The target is a type II toxin-antitoxin system RelE/ParE family toxin from the Bacteroidota/Chlorobiota group: MTFSILLDRRAIDDIQEAIDYYEENEPGLGSKFEDDLNNRLVTLSENPFFQIRYDNVRCLPLKIYPYMIHYSVNEKQKTIIVRSVLNTFKDPKNWGKL

We start from this antibody Fv, each chain numbered sequentially: VH: EVQLVESGGGLVQPGGSLRLSCAASGFSISDAAMHWVRQAPGKGLEWVASIKSYLNRTYYADSVKGRFTISADTSKNTAYLQMNSLRAEDTAVYYCARLLGPIKPPDDKESTYWGQGTLVTVSS VL: DIQMTQSPSSLSASVGDRVTITCRASQSISSYLAWYQQKPGKAPKLLIYSASTLESGVPSRFSGSRSGTDFTLTISSLQPEDFATYYCQQNANTRYTFGQGTKVEIK

Folding the sequences together gives this model.
Amino acid sequence: MTFSILLDRRAIDDIQEAIDYYEENEPGLGSKFEDDLNNRLVTLSENPFFQIRYDNVRCLPLKIYPYMIHYSVNEKQKTIIVRSVLNTFKDPKNWGKL
Amino acid sequence: EVQLVESGGGLVQPGGSLRLSCAASGFSISDAAMHWVRQAPGKGLEWVASIKSYLNRTYYADSVKGRFTISADTSKNTAYLQMNSLRAEDTAVYYCARLLGPIKPPDDKESTYWGQGTLVTVSS
Amino acid sequence: DIQMTQSPSSLSASVGDRVTITCRASQSISSYLAWYQQKPGKAPKLLIYSASTLESGVPSRFSGSRSGTDFTLTISSLQPEDFATYYCQQNANTRYTFGQGTKVEIK
């Protein structure tokens, strides 16, 4: 069963910030970041039940770039809500360890 | 409510240029993905280009990449398709559309919307 | 690009017939497939999204299904107003590929 994906406004802002960051480093890197993100979001749409990490939020890392998708699942509506997309080293959950 | 109105089609010589406009109402294009889809006479639908204004991203079919440019003016709620180096095979009705994708911004409008189409004819 | 191979290219059927149209994706697209109906001189109309979800206002005689990369549109009892061309479209990535279309003609 496939879940639909909805981006919160915060997640949209996070994604644009990441794309802009990588484009400033090298033209074309923003597109590669977007590809990595989209591939992982497709994975979530088919199986979103990764471990809950805090509250009702689950996390999934990107494969290439050091970012983490933070999301929740509405099972009744078959919807994944992407709450934020954060650099792994700036994620408050990881701040004290890294 | 939601309306998409294309304009700017016409007859143009090979190698020429033309700019299409898509005026949107009933929603803000700054919160949506906008698309151009074309249909050559008697042929099927072909996706041409997309713009996600909320991410500053544009996407192009290989057949038009480098020749066509999609853009948006959010203050006029209008998307554009600048078509350069036109070829006979670009002859088609061009539709402006808002299409469903698997990943949505927070805009809760979950249906498709299509304009009426505008004819572009590229002929000697 | 993801290619969508749609079959048949055309068919003729009588009112009341069950009609089946198929689409095959060249790679996995999950369930990110839509079916459109287009009548001459009109823009396409969405029938089904997410492979099997019926768009609001679309008659229940239309249904969609998925088996791997094979997708099927079924019209359970063809009506005179179903004379049209039908397209599948993948929306699993940013390059929105369409099938080549199936023209349905009423006998």
């Amino acid at each position: 069963m496939t879940f639909s994906i909805l981006l919160d406004r915060r997640a949209i802002d996070d994604i644009q910030e990441a794309i802009d960051y990588y484009e400033e480093n090298e033209p074309g890197l923003g597109s590669k970041f977007e590809d990595d993100l989209n591939n992982r979001l497709v994975t979530l749409s088919e199986n979103p039940f990764f471990q809950i990490r805090y509250d009702n939020v689950r996390c999934l890392p990107l494969k290439i770039y050091p970012y983490m998708i933070h999301y929740s699942v509405n099972e009744k509506q078959k919807t994944i809500i992407v709450r934020s997309v954060l650099n792994t080293f700036k994620d408050p959950k990881n701040w004290g360890k890294l | 409510e939601v309306q998409l109105v294309e304009s700017g089609g016409g007859l143009v010589q090979p190698g020429g240029s033309l700019r299409l406009s898509c005026a949107a109402s009933g929603f803000s294009i700054s919160d949506a993905a906008m698309h151009w889809v074309r249909q050559a006479p008697g042929k099927g639908l072909e996706w041409v280009a997309s713009i996600k204004s909320y991410l500053n991203r544009t996407y192009y079919a290989d057949s038009v990449k480098g020749r066509f440019t999609i853009s948006a003016d959010t203050s006029k709620n209008t998307a554009y398709l600048q078509m350069n180096s036109l070829r006979a095979e670009d002859t088609a009705v061009y539709y402006c559309a808002r299409l469903l994708g698997p990943i949505k911004p927070p805009d809760d409008k979950e249906s498709t919307y299509w304009g009426q189409g505008t004819l572009v004819t590229v002929s000697s | 690009d993801i290619q969508m191979t749609q079959s048949p290219s055309s068919l003729s059927a009588s009112v009341g017939d069950r009609v089946t149209i198929t689409c095959r994706a060249s790679q996995s697209i999950s369930s990110y497939l839509a079916w459109y109906q287009q009548k001459p001189g009109k823009a396409p109309k969405l029938l089904i999204y997410s492979a099997s979800t019926l768009e609001s206002g679309v008659p229940s005689r239309f249904s969609g299904s998925r088996s791997g990369t094979d997708f099927t549109l079924t019209i359970s009892s063809l009506q005179p107003e179903d004379f049209a061309t039908y397209y599948c479209q993948q929306n699993a990535n940013t390059r929105y590929t369409f099938g080549q279309g199936t023209k349905v003609e009423i006998k």

All structures here, and all verdicts on binding, come from computation rather than experiment.

Our first variant is H:I103→L/H:K104→L/H:P106→L, in CDR-H3; H: and L: mark the heavy and light chains, and unprefixed residues are the target's. Initially, H:I103 touches I5, L7 and L41, H:K104 touches L6 and pairs backbones with I5, and H:P106 rests on I12. The combination is predicted to strengthen binding and becomes our working design. H:L103 now meets L7, E34, L37 and N38. Both H:L104 and H:L106 form backbone hydrogen bonds with L7, H:L106 reaches L6 and I81, and H:L55 and H:P105 pick up I12. The loop probably fits the target's strand better, though we cannot credit any single mutation.

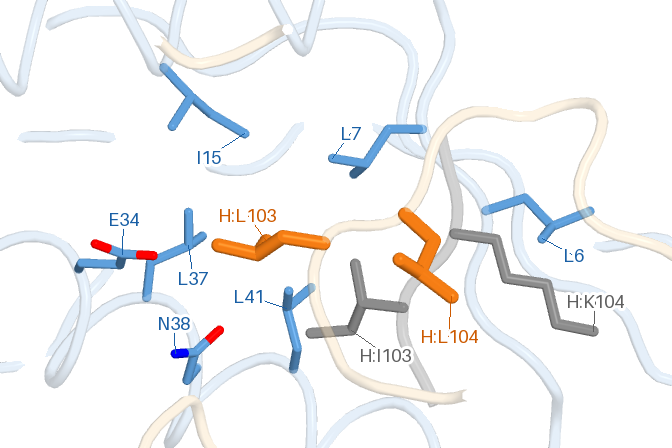
H:I103→L/H:K104→L near L6, L7, E34 and L37, with old side chains gray, new ones orange and target residues blue. In every panel, a dashed line is a polar contact in that particular model; the text follows the consensus of the predictions, so the two can differ.

Next, H:L103→V shortens the side chain lying against L7, E34, L37 and N38. This is predicted to be neutral, so leucine stays. Valine touches I5, L7 and L41, and H:L104 gains a backbone bond to I5, apparently an even trade.

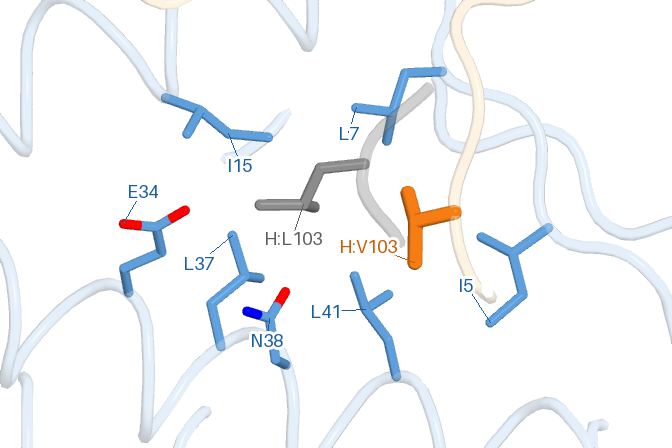
H:L103→V among I5, L7, L37 and L41.

In CDR-H2, H:Y54→F removes the hydroxyl from a ring resting on I12. Predicted binding is essentially unchanged, and we keep tyrosine. Phenylalanine covers I12 too, suggesting that the hydroxyl adds little.

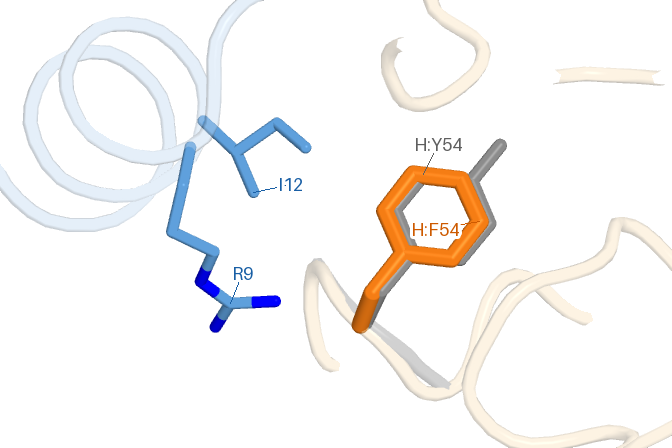
H:Y54→F beside R9 and I12.

Now consider H:D31→Y/H:Y59→F/L:S31→A. H:D31, in CDR-H1, forms a salt bridge with R9; H:Y59, in CDR-H2, hydrogen-bonds to E34; and L:S31, in CDR-L1, does likewise with T2. This variant is expected to be a much weaker binder. H:Y31 finds no steady partner, while the other two keep only their packing. Losing those polar interactions together is the likely cost.

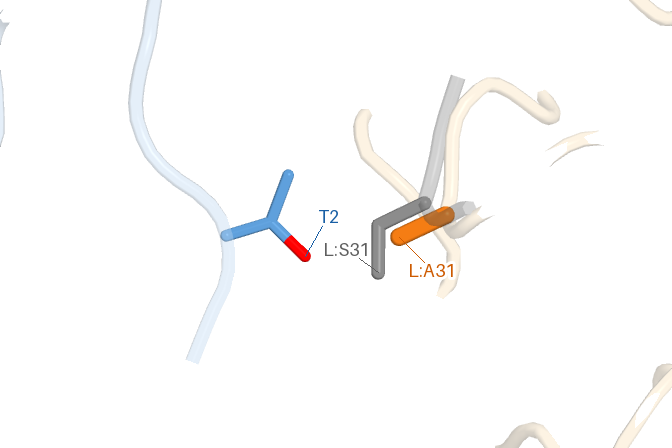
L:S31→A next to T2.

L:Y96→P changes a CDR-L3 residue with no lasting target contact. It is computed to be neutral and is not adopted. Proline makes no steady contact either, which may explain the tolerance, although H:L106 loses I81.

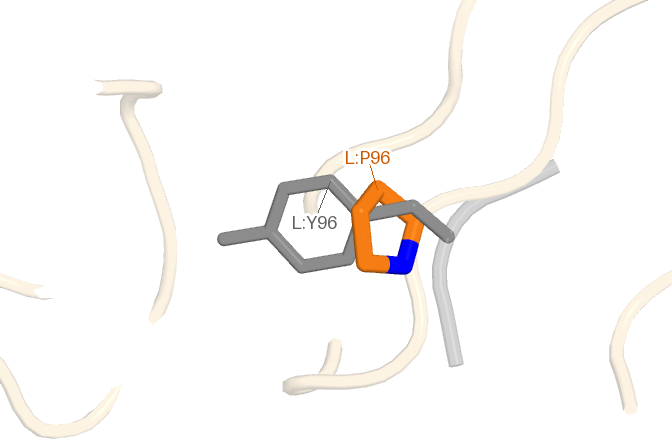
L:Y96→P, with no target residue close enough to show.

What about H:L104→F/L:Y32→K? The leucine pairs backbones with L7, and the CDR-L1 tyrosine lies against V42 and S45. Predicted binding is far weaker. No reliable pose emerges, so we can only speculate that the new ring crowds the strand, or that lysine poorly replaces an aromatic face on the helix.

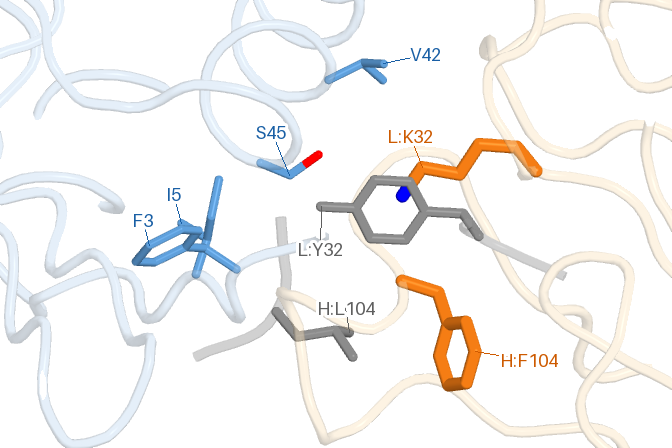
H:L104→F/L:Y32→K with F3, I5, V42 and S45.

H:D31→W/H:Y59→F/H:D108→A replaces the salt-bridge partner of R9, a hydrogen-bond donor to E34, and a CDR-H3 residue grazing L6. The set is computed to be unfavorable. Tryptophan leans on R9 and phenylalanine on E34, while alanine has no stable contact. Packing seems a poor substitute for polar bonds to these charged residues.

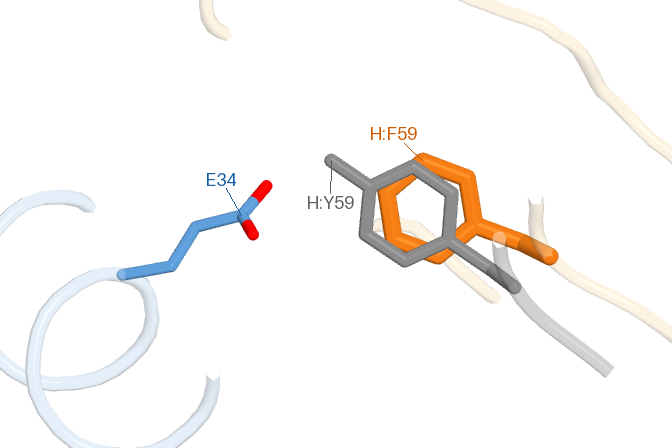
H:Y59→F beside E34.

With H:L103→F/L:Y32→V, we enlarge the residue touching L7, E34, L37 and N38, and shrink the one covering V42 and S45. The pair is predicted to weaken binding. Phenylalanine meets I5, L7, N38 and L41, valine keeps only V42, and L:S31 trades T2 for a backbone bond to E46. Either the added bulk or the reduced helix coverage could be responsible.

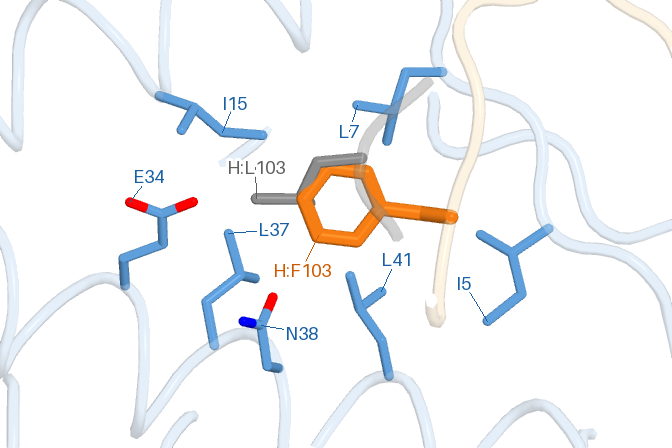
H:L103→F among I5, L7, N38 and L41.

In CDR-L3, L:A92→Y replaces an alanine that just brushes N38 and V42. The mutation is predicted to be beneficial and joins the working design. L:Y92 lies against V42, hydrogen-bonds to N39 and bonds through its backbone to N38. Engaging this helix more closely appears to outweigh the contacts lost between H:L103 and N38 and between L:S31 and T2.

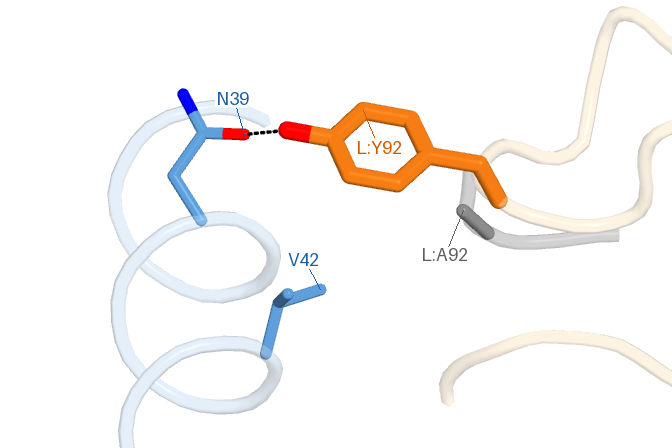
L:A92→Y beside N39 and V42.

Then comes H:L103→F/L:Y92→F. The leucine currently touches L7, E34 and L37, and the tyrosine engages N38, N39 and V42. We expect a weaker binder from this one. H:F103 shifts to I5, N38, L41 and V42, while L:F92 retains V42 without the hydrogen bonds. Both variants with H:F103 fare worse, which casts suspicion on that ring, but neither tests it alone.

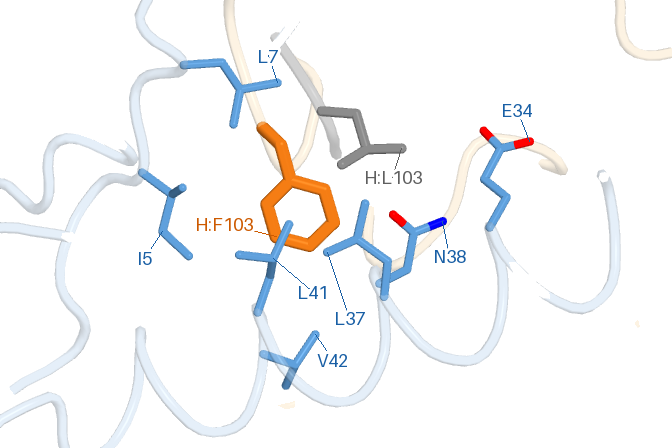
H:L103→F with I5, N38, L41 and V42.

H:Y54→I/H:L103→G/L:S31→R alters the ring on I12, the leucine against L7, E34 and L37, and a serine skimming T2. It is computed to be strongly unfavorable, and the antibody cannot be placed with confidence. Glycine plausibly strips away hydrophobic packing and loosens the loop, though the other mutations may contribute.

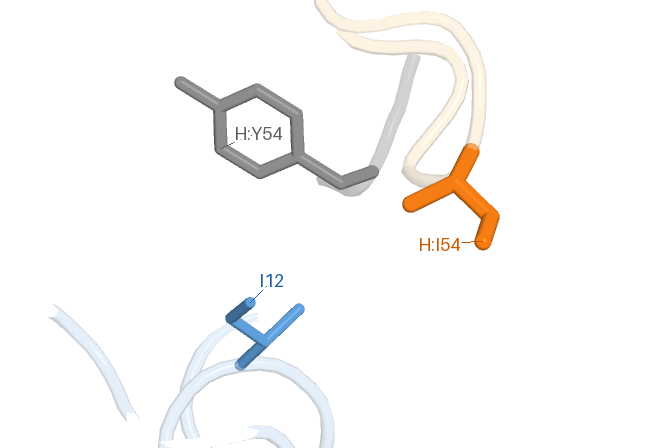
H:Y54→I near I12, with the variant laid onto the earlier design's pose.

In H:S53→D/H:Y54→F/H:G101→S, spanning CDR-H2 and CDR-H3, only the tyrosine starts with a steady partner, I12. Predicted binding is much weaker. Phenylalanine keeps I12, the other two remain unengaged, H:L103 gains L41, and L:Y92 loses its backbone bond to N38. These contacts hardly explain so large an effect. Since H:Y54→F alone looks neutral, the other mutations may be disturbing the loops.

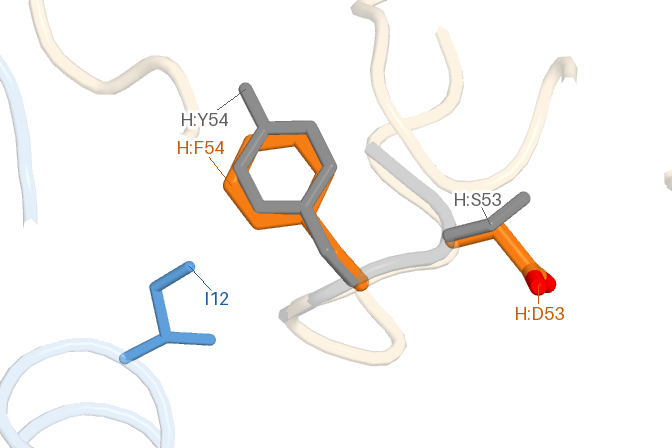
H:S53→D/H:Y54→F near I12.

H:L55→G removes a CDR-H2 side chain that sits on I15. This is predicted to be highly deleterious. Glycine holds no contact, the pose shifts, H:Y54 leaves I12, and H:R57 loses its bonds to the target's S31 and E34. The leucine probably anchors the loop and positions its neighbors.

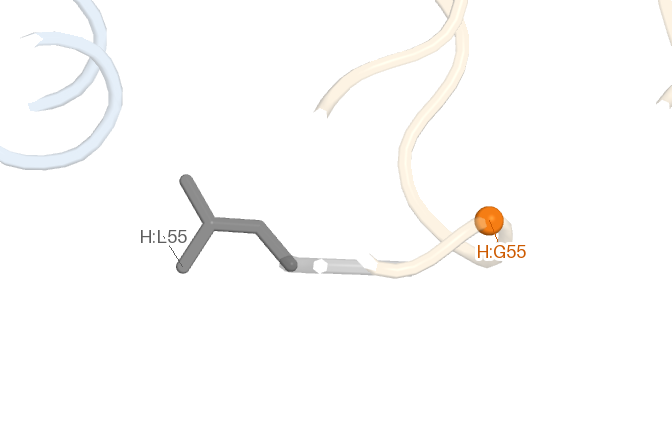
H:L55→G, with the old binder laid onto the new pose and no target residue near enough to draw.

H:L55→F/H:L104→F puts rings in place of that same leucine on I15 and the one pairing backbones with L7. The result is expected to be a far weaker binder, with no trustworthy pose. Crowding at either site is possible, and both variants carrying H:F104 share this fate.

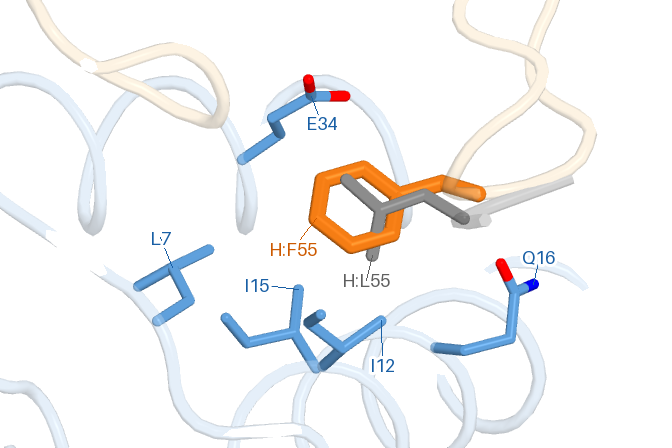
H:L55→F with I12, I15 and Q16.

Now take H:L104→T/L:Y92→V, changing the backbone partner of L7 and the tyrosine on N38, N39 and V42. The pair is computed to be favorable, and both mutations enter the working design. H:T104 only grazes L7, and L:V92 keeps just the backbone bond to N38, so contacts do not explain the gain. Perhaps these β-branched residues favor useful backbone shapes.

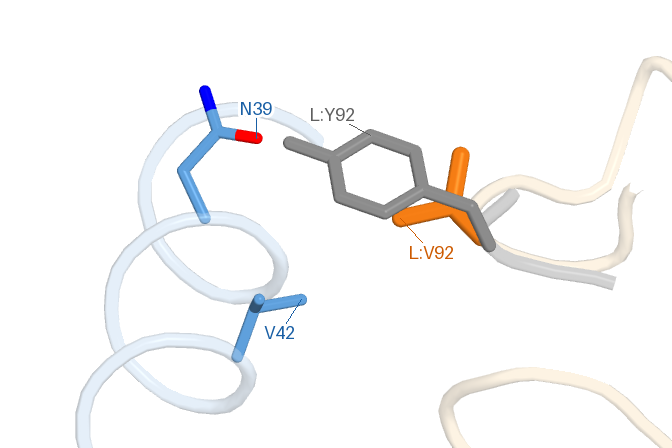
L:Y92→V beside N39 and V42.

On this background, H:L103→V again shortens the leucine touching L7, E34 and L37. Predicted binding stays about level, and leucine remains. Valine meets I5, L7 and L41, H:T104 gains backbone bonds to I5 and L7, and L:V92 reaches V42. This patch seems to accept either aliphatic residue, and extra contacts need not bring an advantage.

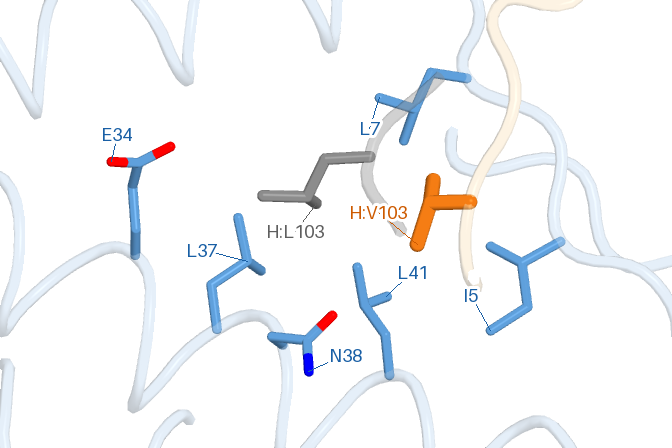
H:L103→V with I5, L7, L37 and L41.

H:P102→L/H:K109→D/L:Y96→P changes a CDR-H3 proline that brushes N38, plus two residues without steady target partners. It is predicted to be deleterious. H:L102 contacts I5 and N38, while L:Y32 gives up V42 and S45 for a hydrogen bond to the backbone of F3. That rearrangement, the lost rigidity at H:102 or the charge reversal might each cost something.

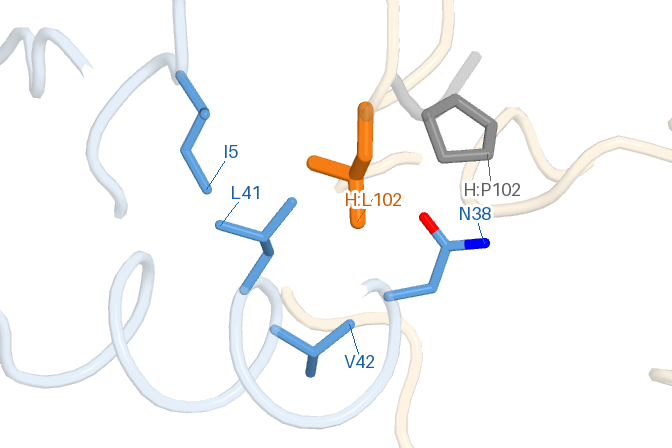
H:P102→L among I5, N38, L41 and V42.

The best design overall therefore carries H:I103→L/H:K104→T/H:P106→L/L:A92→V. Its interface is confidently modelled, and its predicted binding is far stronger than that of the start. Here is its sequence: VH: EVQLVESGGGLVQPGGSLRLSCAASGFSISDAAMHWVRQAPGKGLEWVASIKSYLNRTYYADSVKGRFTISADTSKNTAYLQMNSLRAEDTAVYYCARLLGPLTPLDDKESTYWGQGTLVTVSS VL: DIQMTQSPSSLSASVGDRVTITCRASQSISSYLAWYQQKPGKAPKLLIYSASTLESGVPSRFSGSRSGTDFTLTISSLQPEDFATYYCQQNVNTRYTFGQGTKVEIK

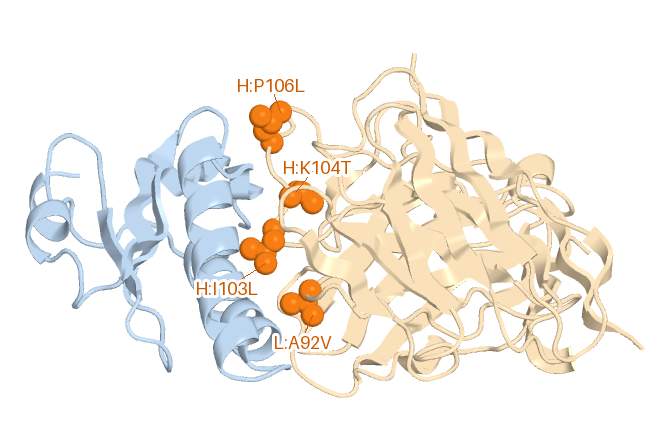
The final complex, with the target pale blue, the binder pale orange and side chains that differ from the start as orange spheres.

So what does this target want? The predictions favor hydrophobic cover along the helix bearing I12 and I15: an aromatic ring at H:54 and leucine at H:55, with H:P105 alongside. Nearby acidic residues call for positive charges and hydrogen-bond donors, with H:K52, H:R57 and H:Y59 converging on E34 and H:R57 also reaching E23.

In CDR-H3, they favor leucine or valine at H:103 against L7, accompanied by threonine at H:104 and leucine at H:106, while H:E110 bonds to S4. On the light chain, they favor tyrosine at L:32 for V42 and S45, serine at L:30 for E46, and a residue at L:92, such as valine, whose backbone reaches N38.

The clearest thing to avoid is glycine at H:55. With less certainty, because these mutations come in combinations, the predictions also disfavor phenylalanine at H:55, H:103 or H:104, glycine at H:103, replacing L:Y32, and removing the polar groups of H:D31 and H:Y59.